Edits to a minibinder against a DUF35 domain-containing protein

The target was a DUF35 domain-containing protein from Actinomycetota.

Target sequence: MPIPIVNYLALDPQPHLVAQQCTACKAKVFGRHNACPNCFALDFTEVDVPTTGVLKTFTIVHHDAKGVPVPYCAAVIDCGGMTVMGNIIGVDPDPEIITRGMEVQLKTYSLGNDAEGVEAIGFGFEPV

Starting binder: RTVPEALEEKADENKEILRGIGVSNPELLEIEPLKEDIFRFDFRDLDTGDVISTTTNVPLPYHN

Structure prediction before any mutation:
């Protein structure tokens, strides 16, 4: 039974991200919050984040001490007005290929199994 | 803006991206032009001492 690596990645009925929207100020955030980071109100509603977006900015990491395979492209994507952090996948991580303004779409992929054999699912953004 | 200002803006963008992927306290070490509008930006995480090497394009303020 695969599990998402973050609690804001929903796999059903199709892979997508789920934001929490403050009912008072309408700010959208990922993950569980005790209070809105913008206005401190306590109530949120769930909203689905569009699975397509526009690449705002990126950098390609060539050396990283965290044991993560390099190179990879870390990016900021505008998904229907919400800013989403994610890696660009499905193309070589090359600043001559990846450009500001390109349209991207959410894709999931396996991160392999943990020690108990449970498959972990991550996500990234692939050029359309 | 000037070319040095464009590089500083991009370094600040890179720091925000690096913070988002878990580099807690990035400080710019070096910028090296590679070609055209592509630059290498190196950072040190002041909390861990790790060096992070990156490449990206920089929107420059003019064209020849």
């Amino acid at each position: 039974m695969p599990i998402p690596i973050v609690n804001y990645l929903a796999l059903d009925p199709q892979p997508h991200l789920v934001a929490q929207q403050c009912t008072a100020c309408k700010a959208k955030v990922f993950g569980r919050h005790n209070a809105c980071p913008n206005c401190f109100a306590l109530d949120f509603t769930e909203v689905d984040v569009p699975t397509t977006g526009v690449l705002k900015t990126f950098t390609i990491v060539h050396h990283d001490a965290k044991g993560v395979p390099v190179p990879y492209c870390a990016a900021v994507i505008d998904c229907g007005g919400m800013t989403v952090m994610g890696n660009i996948i499905g193309v070589d991580p090359d600043p001559e290929i990846i450009t500001r303004g390109m349209e991207v779409q959410l894709k999931t992929y396996s991160l392999g199994n943990d020690a108990e054999g449970v498959e972990a699912i991550g996500f990234g953004f692939e050029p359309v | 803006r000037t070319v040095p200002e464009a590089l500083e803006e991009k370094a600040d963008e890179n720091k925000e991206i690096l913070r988002g992927i878990g580099v807690s306290n990035p400080e710019l070490l070096e910028i090296e032009p590679l070609k055209e509008d592509i630059f290498r930006f190196d950072f040190r995480d002041l909390d861990t001492g790790d060096v992070i090497s990156t490449t990206t394009n920089v929107p420059l303020p003019y064209h020849n």

All structures and binding outcomes here were predicted by computer, and none came from an experiment.

The first mutant carried K10Q, and predicted affinity rose sharply. In the binder's first helix, Lys10 had hydrogen-bonded to target Thr57 while holding its positive charge near target Arg100. Neutral Gln10 hydrogen-bonded to Arg100 instead, as did binder Asn57. Replacing a repulsion with a hydrogen bond probably explained the gain. This mutant became the parent.

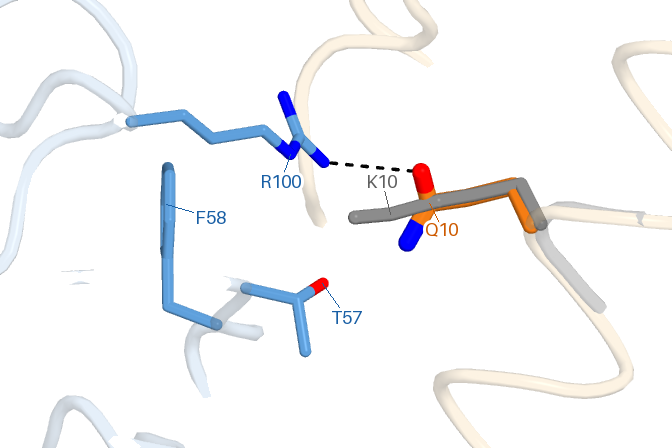
K10Q near target Thr57, Phe58 and Arg100, with the old side chain gray, the new one orange and target residues blue. The close-ups each come from a single predicted structure, whose polar contacts are dashed; the discussion ignores those that don't recur across predictions.

I21L was predicted to impair binding. Further along the helix, Ile21 had rested against target Tyr72, and Leu21 reached both Tyr72 and Ala74. The contacts did not explain the decline, though the two isomers branch differently and may have fitted differently. Ile21 stayed.

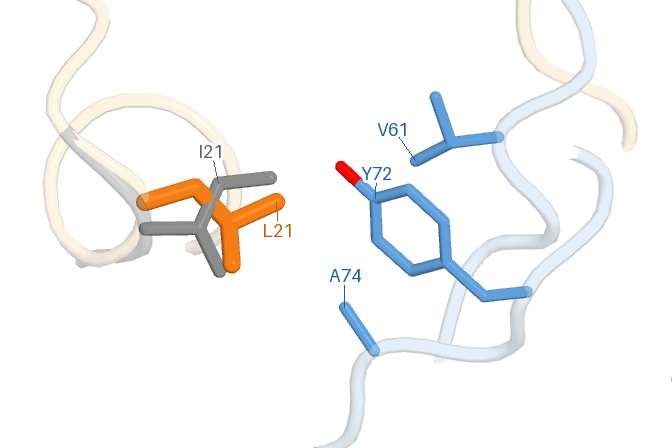
I21L with target Val61, Tyr72 and Ala74.

With L28V and S53R together, the modelled interface improved. Position 28, in the binder's first strand, had no lasting contact with the target either way. In the third strand, Arg53 kept serine's backbone hydrogen bonds to target His62 and His63 and also laid its long side chain against His62. Binder Ile52 picked up target Asp64, and the hydrogen bond to target Thr59 passed from binder Asn14 to Thr54. The added packing may have helped, but neither edit was tested alone. Both were carried forward.

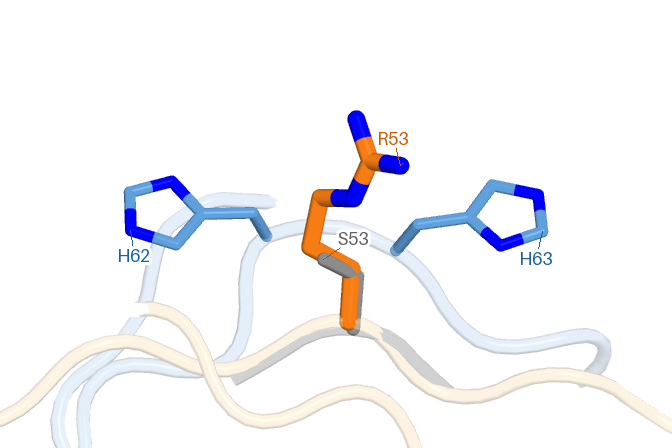
S53R beside target His62 and His63.

Pairing I52T with R53L lowered predicted affinity. Binder Ile52 had leaned on target Asp64, whereas the smaller Thr52 only grazed Val61, His63 and Asp64. Leu53 preserved the backbone pairing but shifted its side chain from target His62 to His63, and binder Thr54 lost target Val61. Looser packing along the strand was a plausible cause, and the pair was dropped.

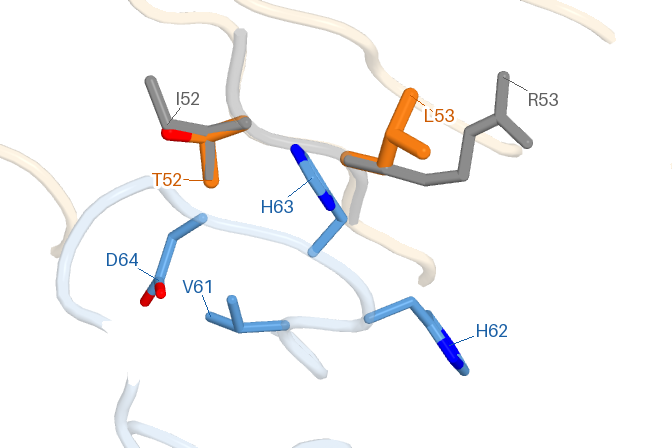
R53L and I52T with target Val61, His62, His63 and Asp64.

The predicted effect of N14G plus G22Y was strongly negative. In the parent, binder Asn14 had brushed target Phe58 and Thr59 from the helix, while Gly22 sat in a loop with no regular target contact. The mutant could not be placed reliably on the target, so there were no new contacts to compare. Glycine tends to destabilize helices, and loop glycines often adopt shapes that other residues resist, so either edit could have been responsible. Neither was kept.

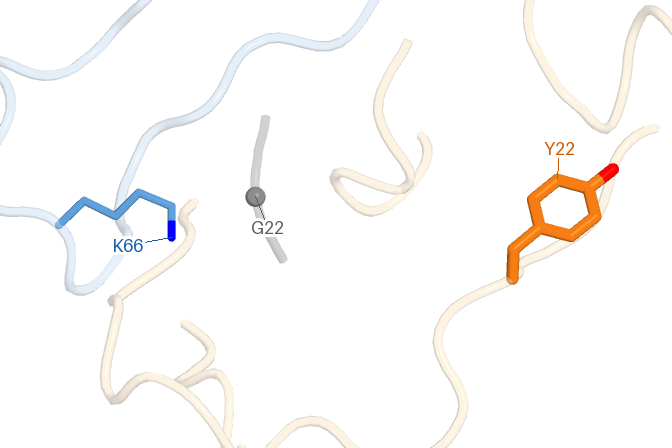
G22Y near target Lys66, with the mutant overlaid on the parent's pose.

I17P with K35Q was computed to be unfavorable. The binder's Ile17 had nestled among target Thr57, Phe58, Thr59, Ala74, Val76 and Met85. Pro17 gained Ala75 but lost Thr59 and Met85, and binder Glu13 stopped hydrogen-bonding to target Thr57, consistent with proline distorting the helix. In the first strand, Gln35 reduced lysine's salt bridge with target Glu96 to a neutral hydrogen bond. Both edits could have contributed, and the parent stood.

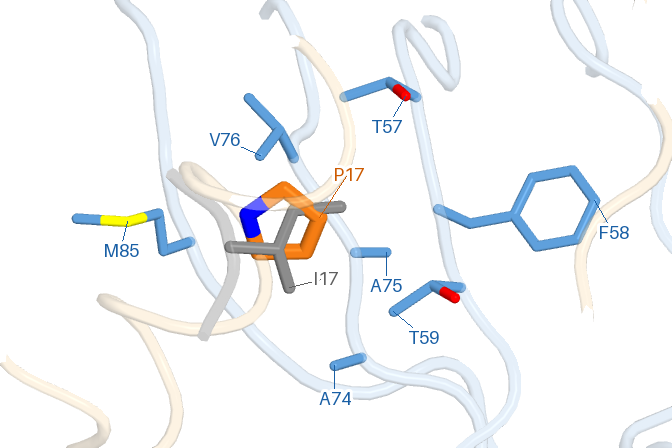
I17P among target Thr57, Phe58, Thr59, Ala74, Val76 and Met85.

Predicted affinity rose when N57A was combined with Y62D. In the binder's third strand, Ala57 gave up one of asparagine's hydrogen bonds to target Arg100 but kept the one from its backbone. Binder position 62, in a loop, made no sustained target contact before or after, and binder Asn14 regained its hydrogen bond to target Thr59. These contacts did not show which edit helped, though the asparagine side chain appeared dispensable. This mutant became the new parent.

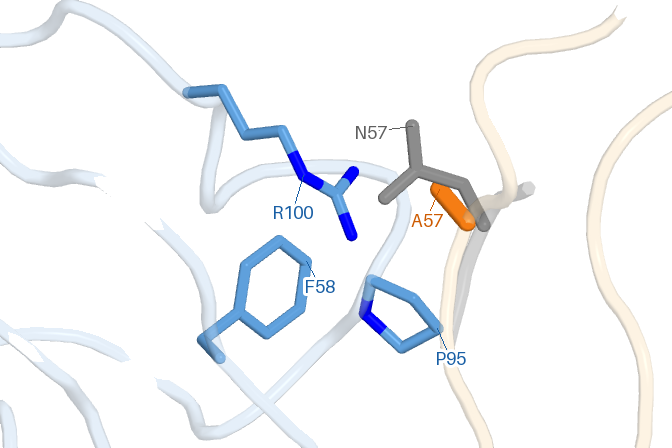
N57A with target Phe58, Pro95 and Arg100.

The modelled interface deteriorated with R53T and P59W. Binder Thr53 still paired with target His62 and His63 and touched His62, while Trp59 lay against target Arg100 from a loop, as proline had. The only loss was the hydrogen bond from binder Thr54 to target Thr59, which could not be assigned to either edit. Both were discarded.

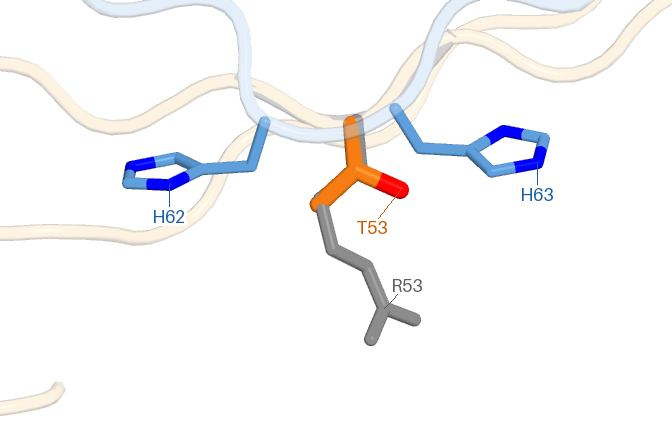
R53T beside target His62 and His63.

For T56K, the predicted effect was negative. Binder Thr56, in the third strand, had hydrogen-bonded to target Thr59. Lys56 bonded to target Thr57 and the Phe58 backbone and lay against Phe58 and Thr59, but it also brought a positive charge near Arg100. Binder Glu13 gained a salt bridge to that arginine, while Ala57 lost its backbone bond to it. As with Lys10, repulsion probably outweighed the useful contacts, and Thr56 was retained.

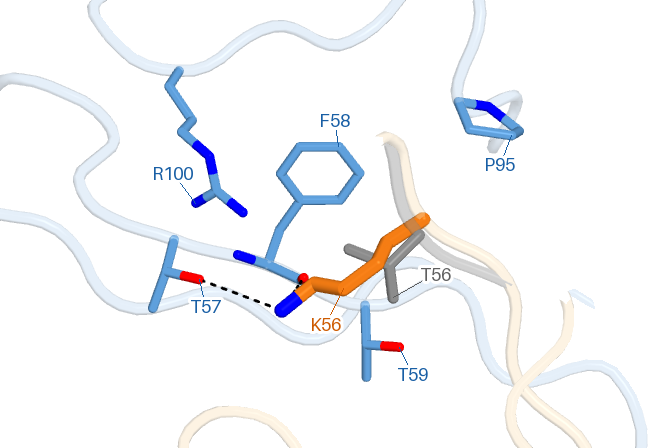
T56K with target Thr57, Phe58, Thr59 and Arg100.

I17V made predicted affinity fall steeply. Although only a methylene smaller than isoleucine, binder Val17 held on to just Thr57, Thr59 and Ala74 of the target, losing Phe58, Val76 and Met85. Binder Asn14 also lost its hydrogen bond and packing with target Thr59. This largely hydrophobic patch seemed to need isoleucine's full reach, so the parent was unchanged.

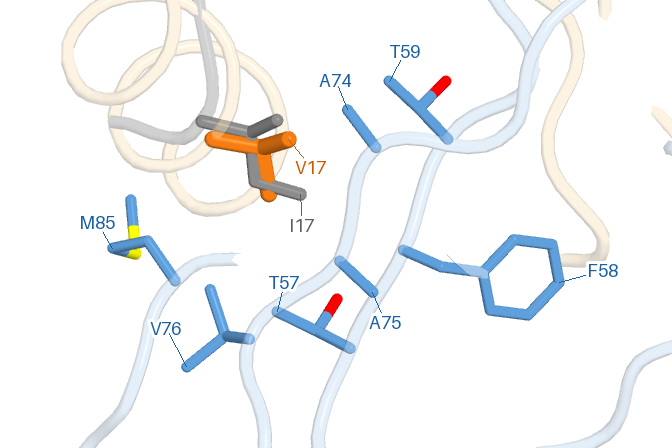
I17V among target Thr57, Phe58, Thr59, Ala74, Val76 and Met85.

A57Y was computed to be highly unfavorable. Binder Tyr57 kept the backbone hydrogen bond to target Arg100 but added no contact. Meanwhile, binder Asn14 and Thr54 both lost hydrogen bonds to target Thr59, and Pro59 came away from target Arg100. The ring may have been too bulky for a site that had accepted asparagine and alanine. Ala57 stayed.

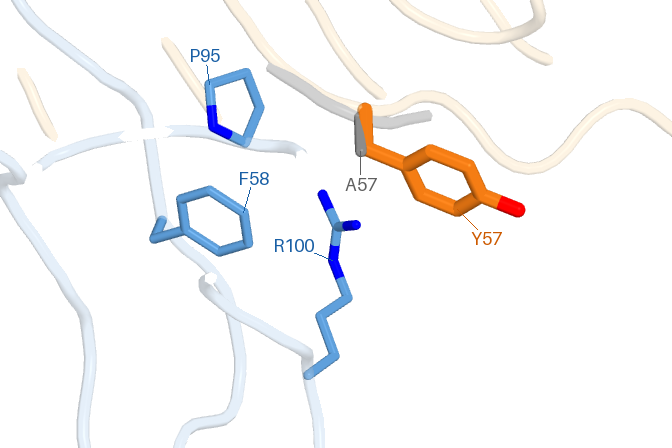
A57Y with target Phe58, Pro95 and Arg100.

Together, I21F and P59F were predicted to impair binding. Binder Phe21 left target Tyr72 for Ala74, Met85, Gly86 and Asn87, and binder Ile17 lost Met85, perhaps displaced by the ring. In the loop, Phe59 failed to keep proline's contact with target Arg100. Either loss could have mattered, and neither edit was adopted.

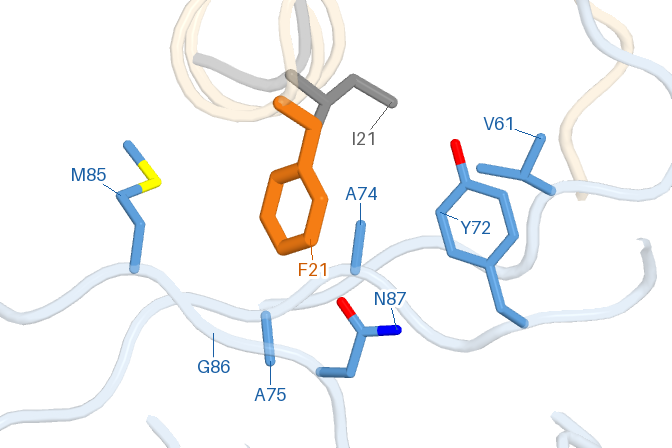
I21F with target Tyr72, Ala74, Met85, Gly86 and Asn87.

With T54K, the modelled interface deteriorated severely. Binder Thr54, in the third strand, had hydrogen-bonded to target Thr59 and fitted against Thr59 and Val61. The mutant had no dependable bound arrangement. A long, charged side chain probably could not be accommodated in threonine's place, and the edit was dropped.

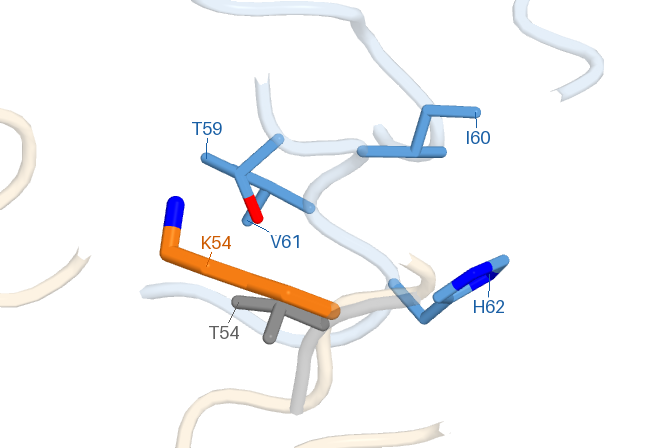
T54K with target Thr59, Ile60, Val61 and His62.

Q10R combined with I21L caused a large fall in predicted affinity. Binder Arg10 traded glutamine's hydrogen bond to target Arg100 for bonds to Thr57 and the Phe58 backbone, putting positive charge back beside Arg100. As with T56K, binder Glu13 gained a salt bridge to that arginine and Ala57 lost its bond to it. Leu21 moved from target Tyr72 to Ala74 and Met85. I21L had already been unfavorable alone in an earlier parent, and renewed repulsion probably added to the cost. The parent stood.

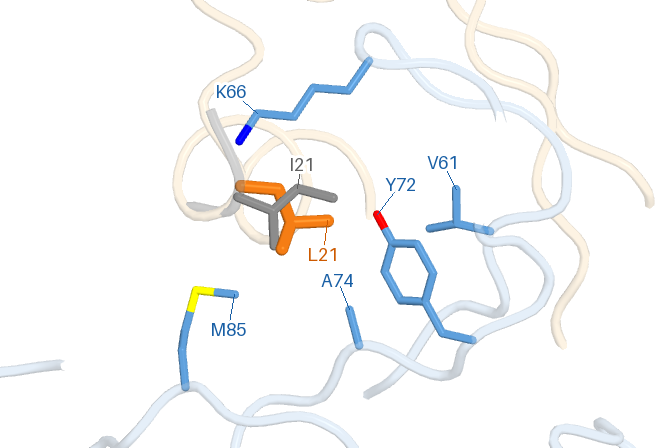
I21L with target Val61, Lys66, Tyr72, Ala74 and Met85.

Predicted affinity fell with T55Y. In the binder's third strand, Tyr55 kept the backbone bonds to target Thr59 and Ile60 and still touched His62, but lost threonine's hydrogen bond to that histidine. Binder Arg53 also lost its backbone pairing with target His63, and Asp50 and Ile52 left target Ala65 and Asp64. The missing bond and the loosened strand probably both counted. Thr55 was kept.

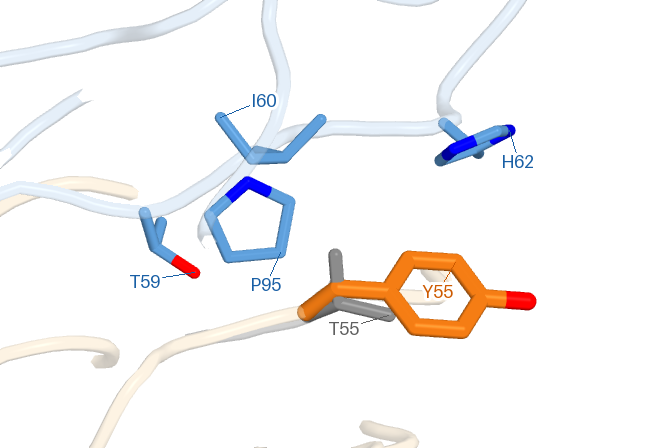
T55Y with target Thr59, Ile60, His62 and Pro95.

T54W had a strongly negative predicted effect. Where binder Thr54 had fitted against target Thr59 and Val61, tryptophan left the complex without a trustworthy pose. Lysine had done the same, suggesting little room here for a large side chain, charged or aromatic. The parent was retained.

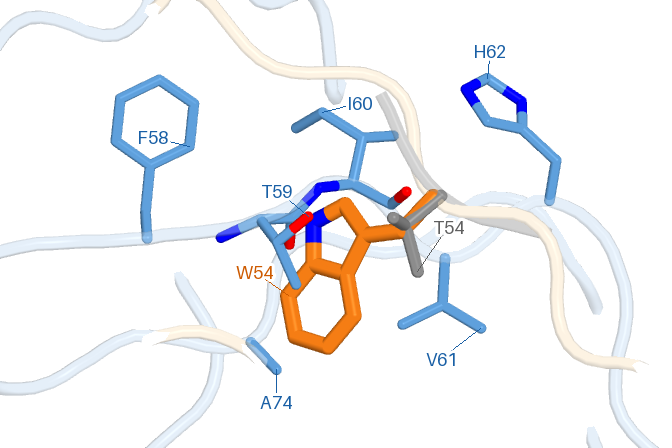
T54W with target Thr59, Ile60, Val61 and His62, with the mutant overlaid on the parent's pose.

E16L was computed to be unfavorable. On the binder's helix, Glu16 had only skimmed target Met85, and Leu16 found no stable partner, although binder Val51 gained a backbone hydrogen bond to target His63. The contacts offered no clear explanation, but leaving a hydrophobic side chain exposed may have carried a cost. Glu16 stayed.

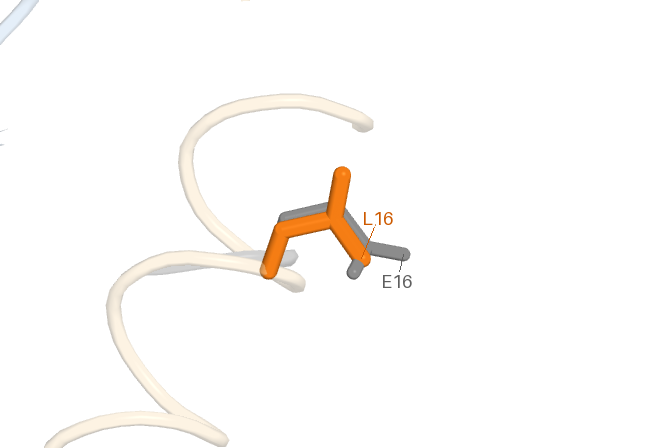
E16L, with no target residue near enough to be drawn.

The modelled interface deteriorated with T55L. Like tyrosine, binder Leu55 preserved the backbone bonds and the packing against target His62 but lost the hydrogen bond to it. Binder Arg53 also slipped off His62, and Asn14 lost its bond to target Thr59. The loss shared by both replacements pointed to threonine's hydroxyl as the useful feature. The edit was not kept.

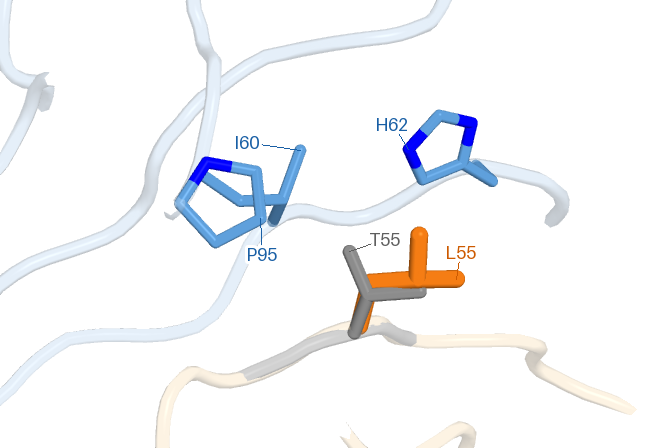
T55L with target Ile60, His62 and Pro95.

The best design overall carried K10Q, L28V, S53R, N57A and Y62D. Its complex was modelled with confidence, and its predicted binding was far better than that of the starting design.

Final binder: RTVPEALEEQADENKEILRGIGVSNPEVLEIEPLKEDIFRFDFRDLDTGDVIRTTTAVPLPDHN

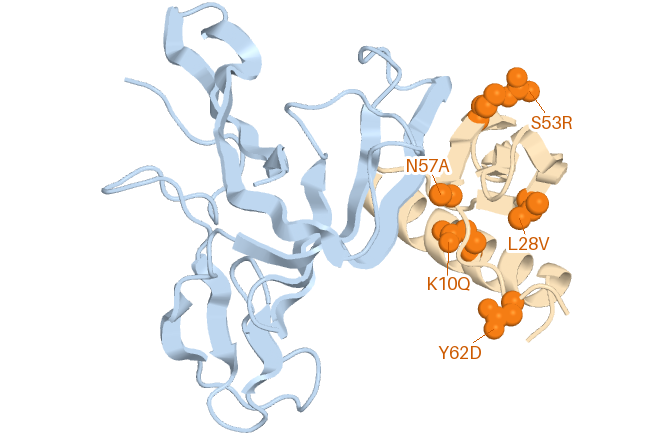
The final complex, with the target pale blue, the binder pale orange and side chains that differ from the start as orange spheres.

Overall, the predictions favored a binder that paired a strand with target Ile60, His62 and His63 and laid a helix over the neighboring hydrophobic patch. On the helix, they favored isoleucine at 17 to reach target Phe58, Val76 and Met85, and isoleucine at 21 against target Tyr72. On the strand, they favored small hydroxyl-bearing threonines, at 54 and 56 for target Thr59 and at 55 for target His62, along with a small residue at 57. Binder Arg53, Lys35 and Pro59 looked useful against target His62, Glu96 and Arg100 respectively, but were only tested alongside other edits.

Near target Arg100, the predictions favored a neutral hydrogen-bonding partner such as binder Gln10. The things to avoid were positive charge at binder positions 10 and 56, a shorter side chain at 17, and bulk at 54, 55 and 57.